User: The target is an endonuclease from Chitinophagaceae: MYLVYVLYSDVGGCHYVGYTSNLPERMISHNEKGKGWTARWRPWRIIHTKEFSDKLEAMRYECWLKTGAGRDFIKQIVH

The starting nanobody, numbered sequentially, is: QVQLQESGGGLVQAGGSLRLSCAASGSTSRFVLTGWYRQAPGKEREFVAGIDLLGSTYYADSVKGRFTISRDNAKNTVYLQMNSLKPEDTAVYYCAVDRQLDSIWAVRSGSNVDYWGQGTQVTVSS

Co-folded model of the target and the binder:
Amino acid sequence: MYLVYVLYSDVGGCHYVGYTSNLPERMISHNEKGKGWTARWRPWRIIHTKEFSDKLEAMRYECWLKTGAGRDFIKQIVH
Amino acid sequence: QVQLQESGGGLVQAGGSLRLSCAASGSTSRFVLTGWYRQAPGKEREFVAGIDLLGSTYYADSVKGRFTISRDNAKNTVYLQMNSLKPEDTAVYYCAVDRQLDSIWAVRSGSNVDYWGQGTQVTVSS
């Protein structure tokens, strides 16, 4: 099972799109232990998730969320 | 195969406090959002508070500053501390779990909820 997720930072006014087969471990990385640019904008909140059994479908959905249409969708659900 | 058990409801005078508990059992590893809803007689069920897997919290405007949601992961239990209670808080309170989140707006309606508890009555007398 693969989960595509969208995080939002109220501090940064920005979002992050990813996917994982281990959501609890990945969320610890984003909100506690990771050192990437997402650490700069903590805390994050979960605003959207979608579950897939097929990895390729999860990757396609993640890619769509990173397009202009996906960004418009994300803007609609943040508020 | 998830069971949610609420406790902590009861009768309290206005200005008083109660703490609700929601203990989860079964297959709990994929909870994205856990929260509380309430339903007063003659009214629709409404969102009260939620906590996501990252620990971020959400509150209805009517309870902000008075209610606090928290989680104890070791016990698979979510708590709602209700302070400065008003007669308007009188309702049946339901624990709820989402395993997937379409949008935060679906949380307000409860349309994403995968599992509901049976409810616990909170009555606030004037």
């Amino acid at each position: 099972m693969y989960l595509v997720y969208v995080l939002y930072s109220d501090v940064g006014g920005c979002h992050y799109v990813g996917y994982t087969s281990n959501l609890p471990e990945r969320m610890i990385s984003h909100n506690e232990k990771g050192k990437g640019w997402t650490a700069r904008w903590r805390p994050w909140r979960i605003i959207h998730t979608k579950e897939f059994s097929d990895k390729l479908e999860a990757m396609r959905y993640e890619c769509w969320l990173k397009t202009g249409a996906g960004r418009d969708f994300i803007k609609q659900i943040v508020h | 195969q998830v069971q949610l058990q609420e406790s902590g409801g009861g009768l309290v005078q206005a200005g008083g406090s109660l703490r609700l508990s929601c203990a989860a059992s079964g297959s709990t590893s994929r909870f994205v959002l856990t929260g509380w809803y309430r339903q007063a007689p003659g009214k629709e069920r409404e969102f009260v508070a939620g906590i996501d897997l990252l620990g971020s919290t959400y509150y209805a405007d009517s309870v902000k500053g008075r209610f606090t949601i928290s989680r104890d992961n070791a016990k698979n239990t979510v708590y709602l501390q209700m302070n400065s209670l008003k007669p308007e808080d009188t309702a049946v309170y339901y624990c709820a779990v989402d395993r997937q989140l379409d949008s935060i707006w679906a949380v307000r309606s409860g349309s994403n909820v995968d599992y509901w508890g049976q409810g616990t009555q909170v009555t606030v007398s004037s």

All structures and binding effects here are computed predictions, not laboratory measurements.

What do S29R, Q100N, D102T and A106G do?

Advisor: Predicted affinity falls. In the starting template, CDR3's Gln100 rests against target Thr49 and hydrogen-bonds to the backbone of target Glu51, which the shorter Asn may not reach. The mutant cannot be placed reliably, though, so the cause is uncertain.

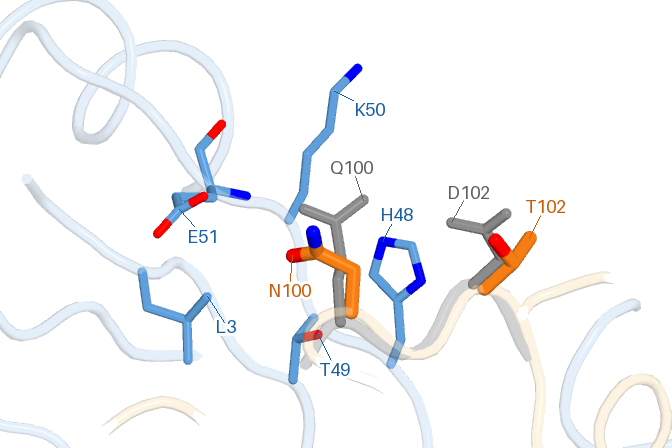
Q100N and D102T near target His48, Thr49 and Glu51, with old side chains gray, new ones orange and target residues blue. The close-ups each come from a single predicted structure, whose polar contacts are dashed; only those that persist from model to model count as bonds in the text.

User: What about S29R and D102T with I104M?

Advisor: Predicted affinity falls sharply, with no dependable binding mode. Binder Ser29 and Ile104 only graze the target, and Asp102 bonds to target His48 through its own backbone, so the old contacts offer little explanation.

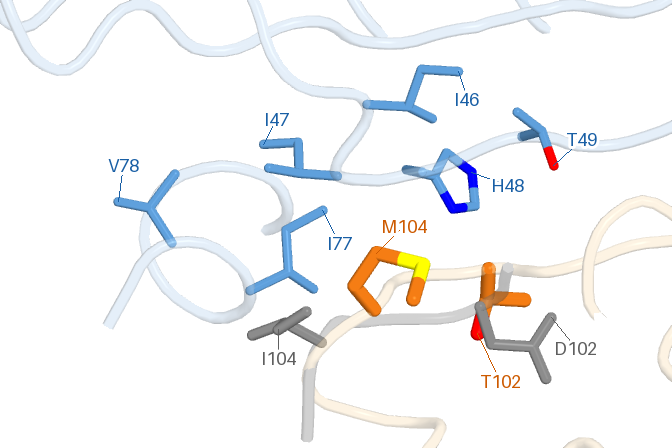
D102T and I104M near target Ile47, His48, Ile77 and Val78.

User: And S29D, D52I, L101T and D102N?

Advisor: These are expected to hurt badly. CDR2's Asp52 hydrogen-bonds to the backbone of target Ile46, while CDR3's Leu101 covers target Ile46 and Ile47. Ile cannot make that side-chain bond and Thr offers less hydrophobic surface, which may be why no clear complex emerges.

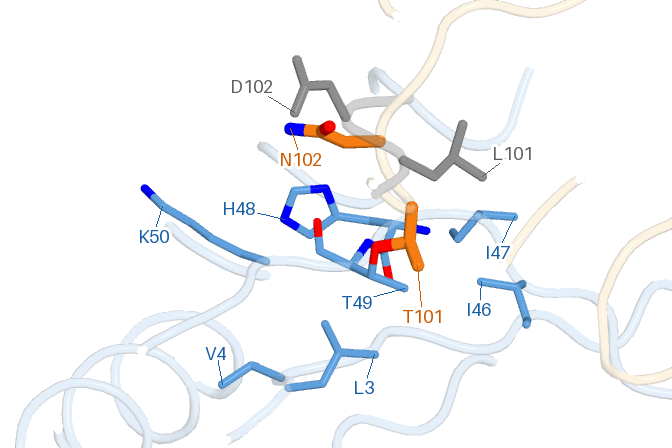
L101T and D102N, overlaid on the template's pose, near target Ile46 through Thr49.

User: How does a design with S56A, D102A, S103F and I104R fare?

Advisor: Its predicted affinity falls steeply, and its placement is uncertain. Binder Ser103 sits against target Ile77, where Phe may be too bulky, and Arg104 would bring charge toward hydrophobic target Ile47 and Val78.

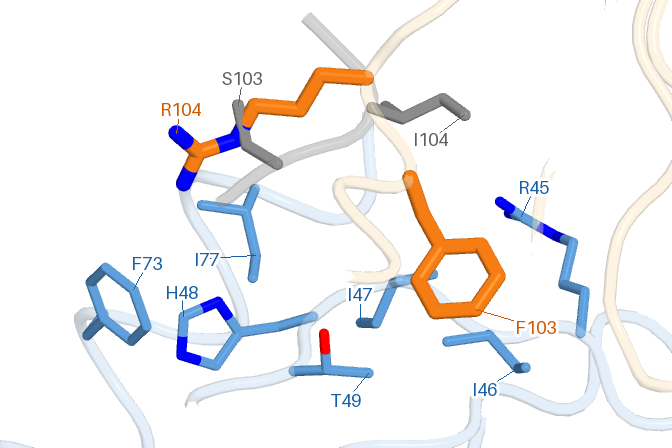
S103F and I104R, overlaid on the template's pose, near target Ile47, Phe73 and Ile77.

User: What happens with S29F, L54V and D102H?

Advisor: Predicted affinity falls a long way. CDR2's Leu54 nestles among target Met27, Asn31, Trp44, Arg45 and Ile46. The shorter Val might underfill that site, though there is no trustworthy structure to check.

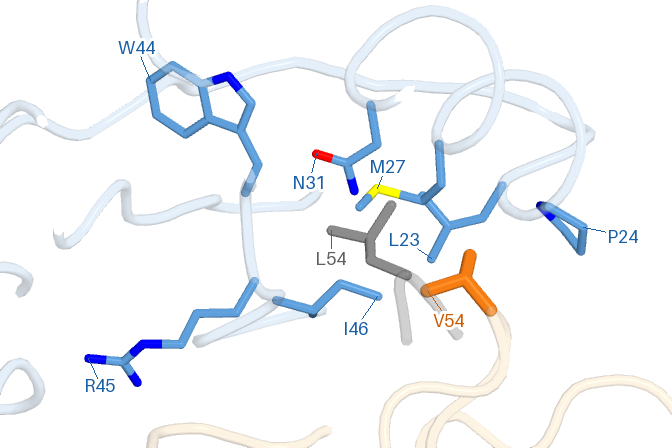
L54V among target Met27, Asn31, Trp44 and Ile46.

User: Suppose the mutations are S29T, R30M, L54Y and S103R?

Advisor: They are expected to hurt greatly, and the docking becomes unreliable. Met cannot keep the salt bridge from CDR1's Arg30 to target Glu51, and Tyr may crowd the site that binder Leu54 fills.

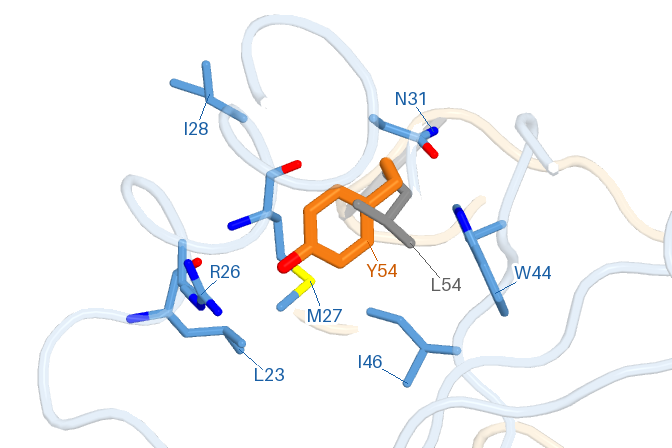
L54Y, overlaid on the template's pose, near target Met27, Asn31 and Trp44.

User: What comes of R30T, L53R and L101T?

Advisor: Predicted affinity falls heavily, with no settled pose. Binder Leu53 lies against target Leu23, Pro24 and Met27, a nonpolar helix face that probably suits Arg poorly. The design also gives up the Arg30 salt bridge and shrinks binder residue 101.

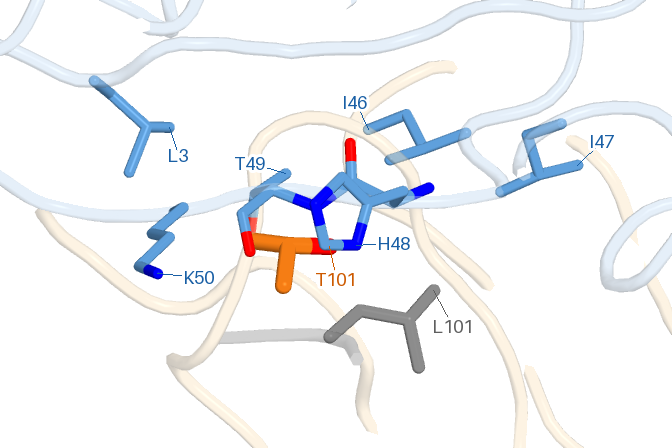
L101T, overlaid on the template's pose, near target Ile46 through Thr49.

User: How about L53I, Q100N, L101I and I104M?

Advisor: Predicted affinity rises, and this becomes the template. Binder Ile101 keeps Leu's contacts, including backbone pairing with target Thr49, and adds packing against target His48. Flexible Met104 settles against target Ile47 and His79, where Ile made only glancing contacts nearby. Binder Asn100 trades the bond to target Glu51 for one to Thr49, and Ile53 keeps target Leu23 and Met27 but loses Pro24. Closer CDR3 packing may explain the gain, though no mutation is isolated.

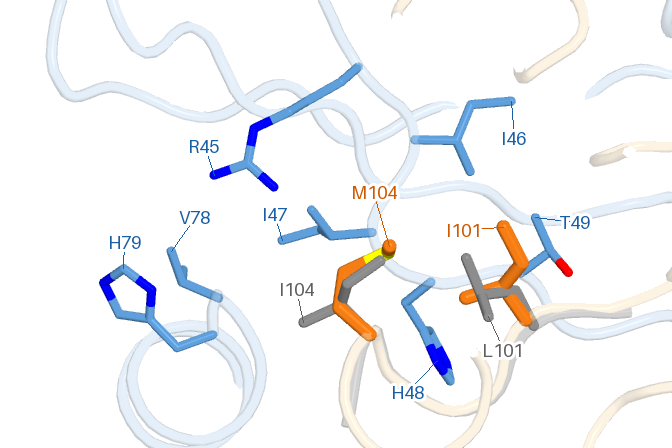
L101I and I104M near target Ile47, His48, Thr49 and His79.

User: What do V32F, I53V and S56I do to this template?

Advisor: They are expected to hurt severely, leaving no credible pose. CDR1's Val32 lies just within reach of target Leu23, Ile46 and Thr49, perhaps with too little room for Phe. Val at binder position 53 also offers the target helix less surface.

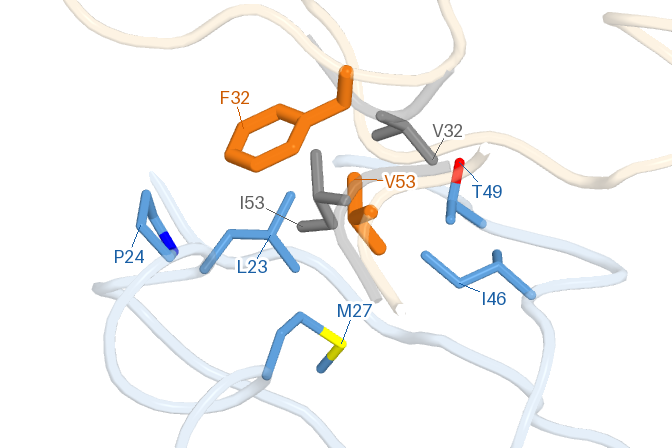
I53V and V32F, overlaid on the template's pose, near target Leu23, Met27 and Ile46.

User: And R30Y, Y58I, I101T and D102E?

Advisor: Predicted affinity falls markedly, and the complex is poorly defined. The binder loses Arg30's charge and the Tyr58 ring that lies against target Arg45. Thr101 again puts a polar group where a hydrophobic side chain meets the target strand. Any of these could contribute.

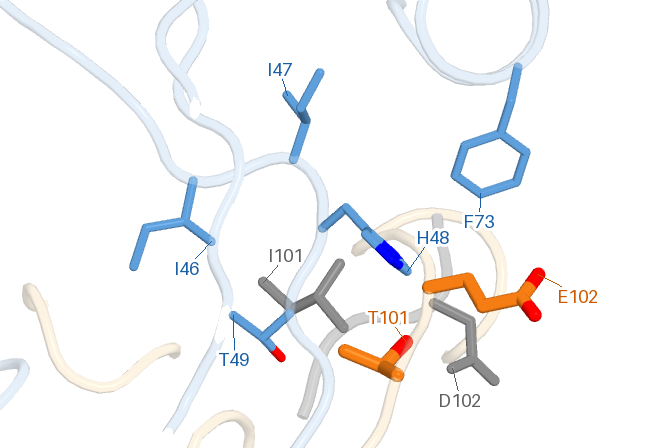
I101T and D102E near target Ile46, Ile47 and His48.

User: What about D52E, I53Y and L54K?

Advisor: This trio is expected to hurt a great deal. No reliable pose results, but Lys would put a charge among Leu54's largely nonpolar contacts, and the longer Glu may misplace binder residue 52's bond to the backbone of target Ile46.

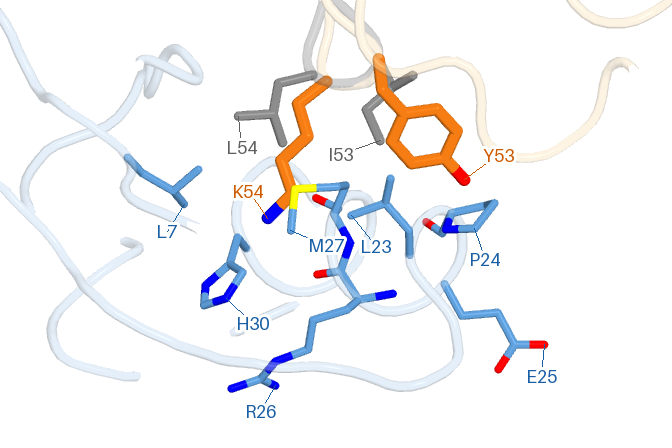
L54K and I53Y, overlaid on the template's pose, near target Leu7, Leu23 and Met27.

User: How do V32P, Y58F and N100W turn out?

Advisor: Predicted affinity falls far, with the binder's position unresolved. Trp replaces the small Asn100 that hydrogen-bonds to target Thr49, and Pro removes a backbone NH from CDR1. Crowding or loop distortion are both plausible.

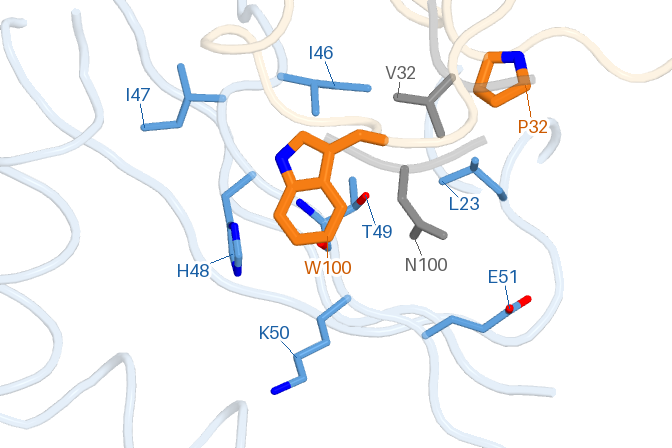
N100W and V32P, overlaid on the template's pose, near target Ile46, Thr49 and Glu51.

User: What is the effect of I53F, L54M and D102W?

Advisor: They are expected to hurt considerably, and no convincing arrangement appears. Binder positions 53 and 54 both stay hydrophobic beside target Met27, so shape may matter there, although the bulky Trp102 could equally be responsible.

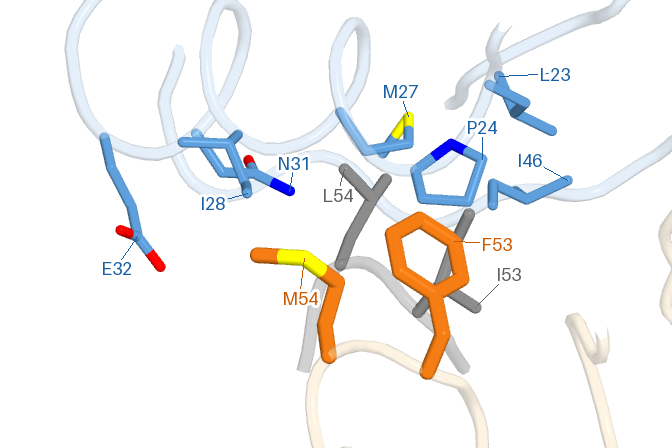
L54M and I53F near target Leu23, Met27 and Asn31.

User: And L54M with R99K, I101T and M104L?

Advisor: Predicted affinity falls sharply, again without a firm pose. Binder Arg99 only brushes target Thr49 and Glu51, so likelier causes are the changes to Leu54, Ile101 and Met104, all of which make hydrophobic contacts along target Ile46 and Ile47.

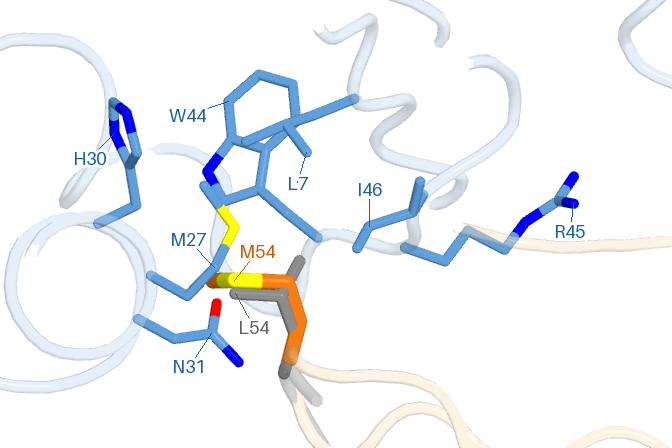
L54M, overlaid on the template's pose, near target Leu7, Met27 and Trp44.

User: What do R30Y, D52N and I53L give?

Advisor: A large fall in predicted affinity, and an uncertain complex. Leu53 already fits the target helix in the starting binder, so suspicion rests more on losing the salt bridge to target Glu51 or neutralizing binder Asp52.

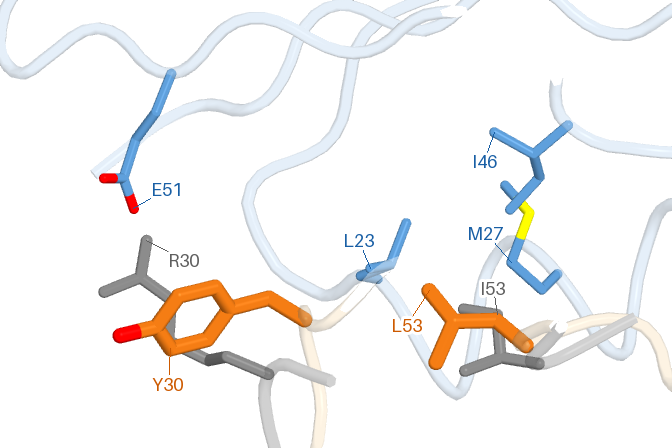
I53L and R30Y, overlaid on the template's pose, near target Leu23, Met27 and Glu51.

User: What about S29R, D102T and W105A?

Advisor: Predicted affinity rises strongly, making this the template. The contacts hardly explain it. Binder Arg29 grazes target Leu23 instead of Pro24, Thr102 keeps the backbone bond to target His48, and Ala105, like Trp, only brushes target His79. Binder Leu54 even loses its packing against target Asn31. S29R and D102T also appear in two designs predicted to bind worse, so the difference may lie in W105A or the changed template.

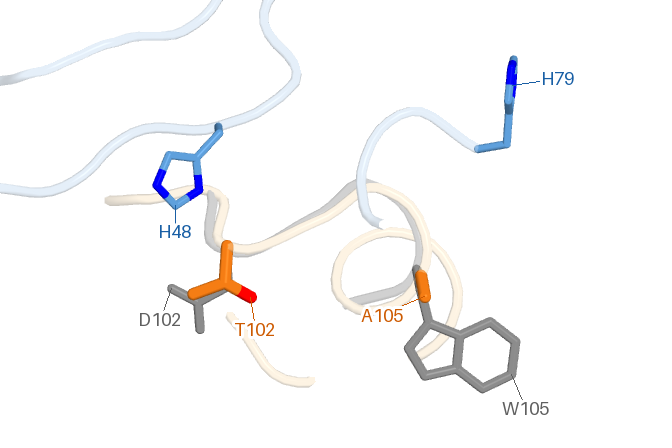
D102T and W105A near target His48 and His79.

User: How do V32T, D52G and T102D fare?

Advisor: They are expected to hurt substantially, and the pose becomes doubtful. Gly removes binder Asp52's hydrogen bond to target Ile46, Thr adds polarity where Val32 meets target Thr49, and T102D reverses part of the last gain.

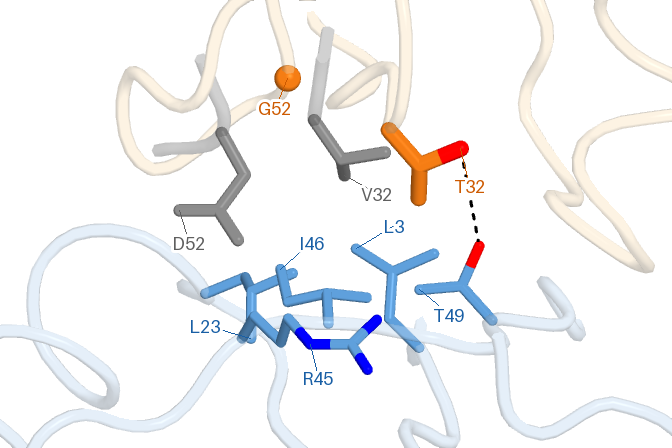
V32T and D52G near target Leu23, Ile46 and Thr49.

User: And S56H, Y58K and A105Y?

Advisor: Predicted affinity falls steeply, with no secure placement. Binder Tyr58 lies against target Arg45 and now hydrogen-bonds to the backbone of target Ile46, whereas Lys would set one positive charge beside another. His56 and Tyr105 also add bulk that may not fit.

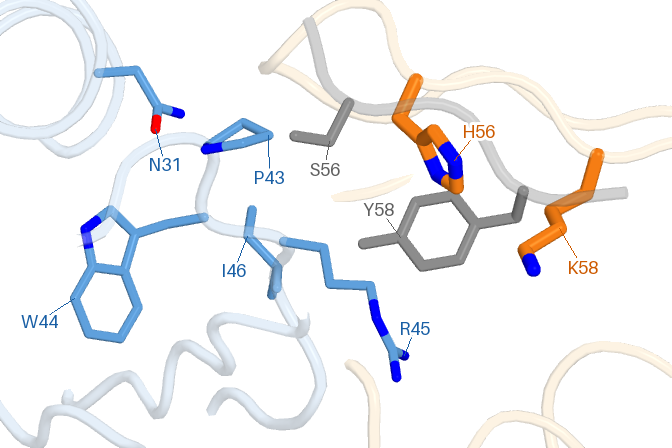
S56H and Y58K near target Asn31, Trp44, Arg45 and Ile46.

User: What happens with S56A, D98L and N112G?

Advisor: These are expected to help, and they carry forward. Binder Ala56 gives up Ser's hydrogen bonds to target Asn31 and Trp44 but stays against Arg45. CDR3 positions 98 and 112 make no lasting target contact before or after, so they may act through loop shape. Elsewhere, binder Val32 gains packing with target Ile46 and Leu54 with Asn31, while Asp52 loses its packing with Ile46 and Arg99 its salt bridge to Glu51. No single cause stands out.

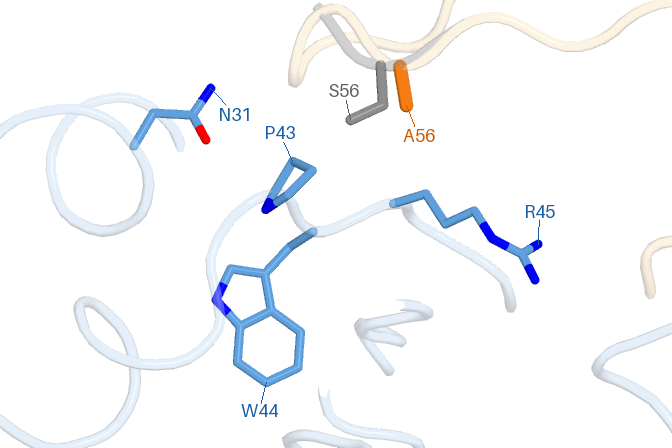
S56A near target Asn31, Trp44 and Arg45.

User: Which design is best overall, and what does this target want?

Advisor: The latest template is best, with a confidently modelled interface and predicted affinity far above the start: QVQLQESGGGLVQAGGSLRLSCAASGSTRRFVLTGWYRQAPGKEREFVAGIDILGATYYADSVKGRFTISRDNAKNTVYLQMNSLKPEDTAVYYCAVLRNITSMAAVRSGSGVDYWGQGTQVTVSS

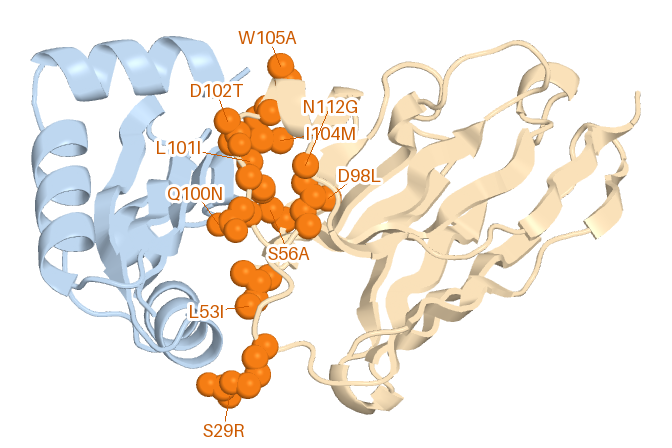
The final complex, with the target pale blue, the binder pale orange and side chains that differ from the start as orange spheres.

The predictions favor two hydrophobic anchors. In CDR2, Leu54 fills the site around target Met27, Trp44 and Ile46, with Ile or Leu at 53 against the helix. In CDR3, Ile or Leu at 101 covers target Ile46 and Ile47 while its backbone pairs with Thr49, and Met104 reaches target Ile47, Val78 and His79.

Around these, they favor binder Arg30 opposite target Glu51, Asp52 bonded to the backbone of target Ile46, Tyr58 against target Arg45, and Asn100 bonded to target Thr49. The best design also has Arg29 bonded to target Asn22, a compact Val32, and small side chains at 56, 102, 103 and 105.

They disfavor designs that put Thr at binder position 101, place charged or aromatic residues at 53 or 54, or replace Arg30, Asp52 or Leu54. Because the mutations always come in groups, these preferences remain inferences.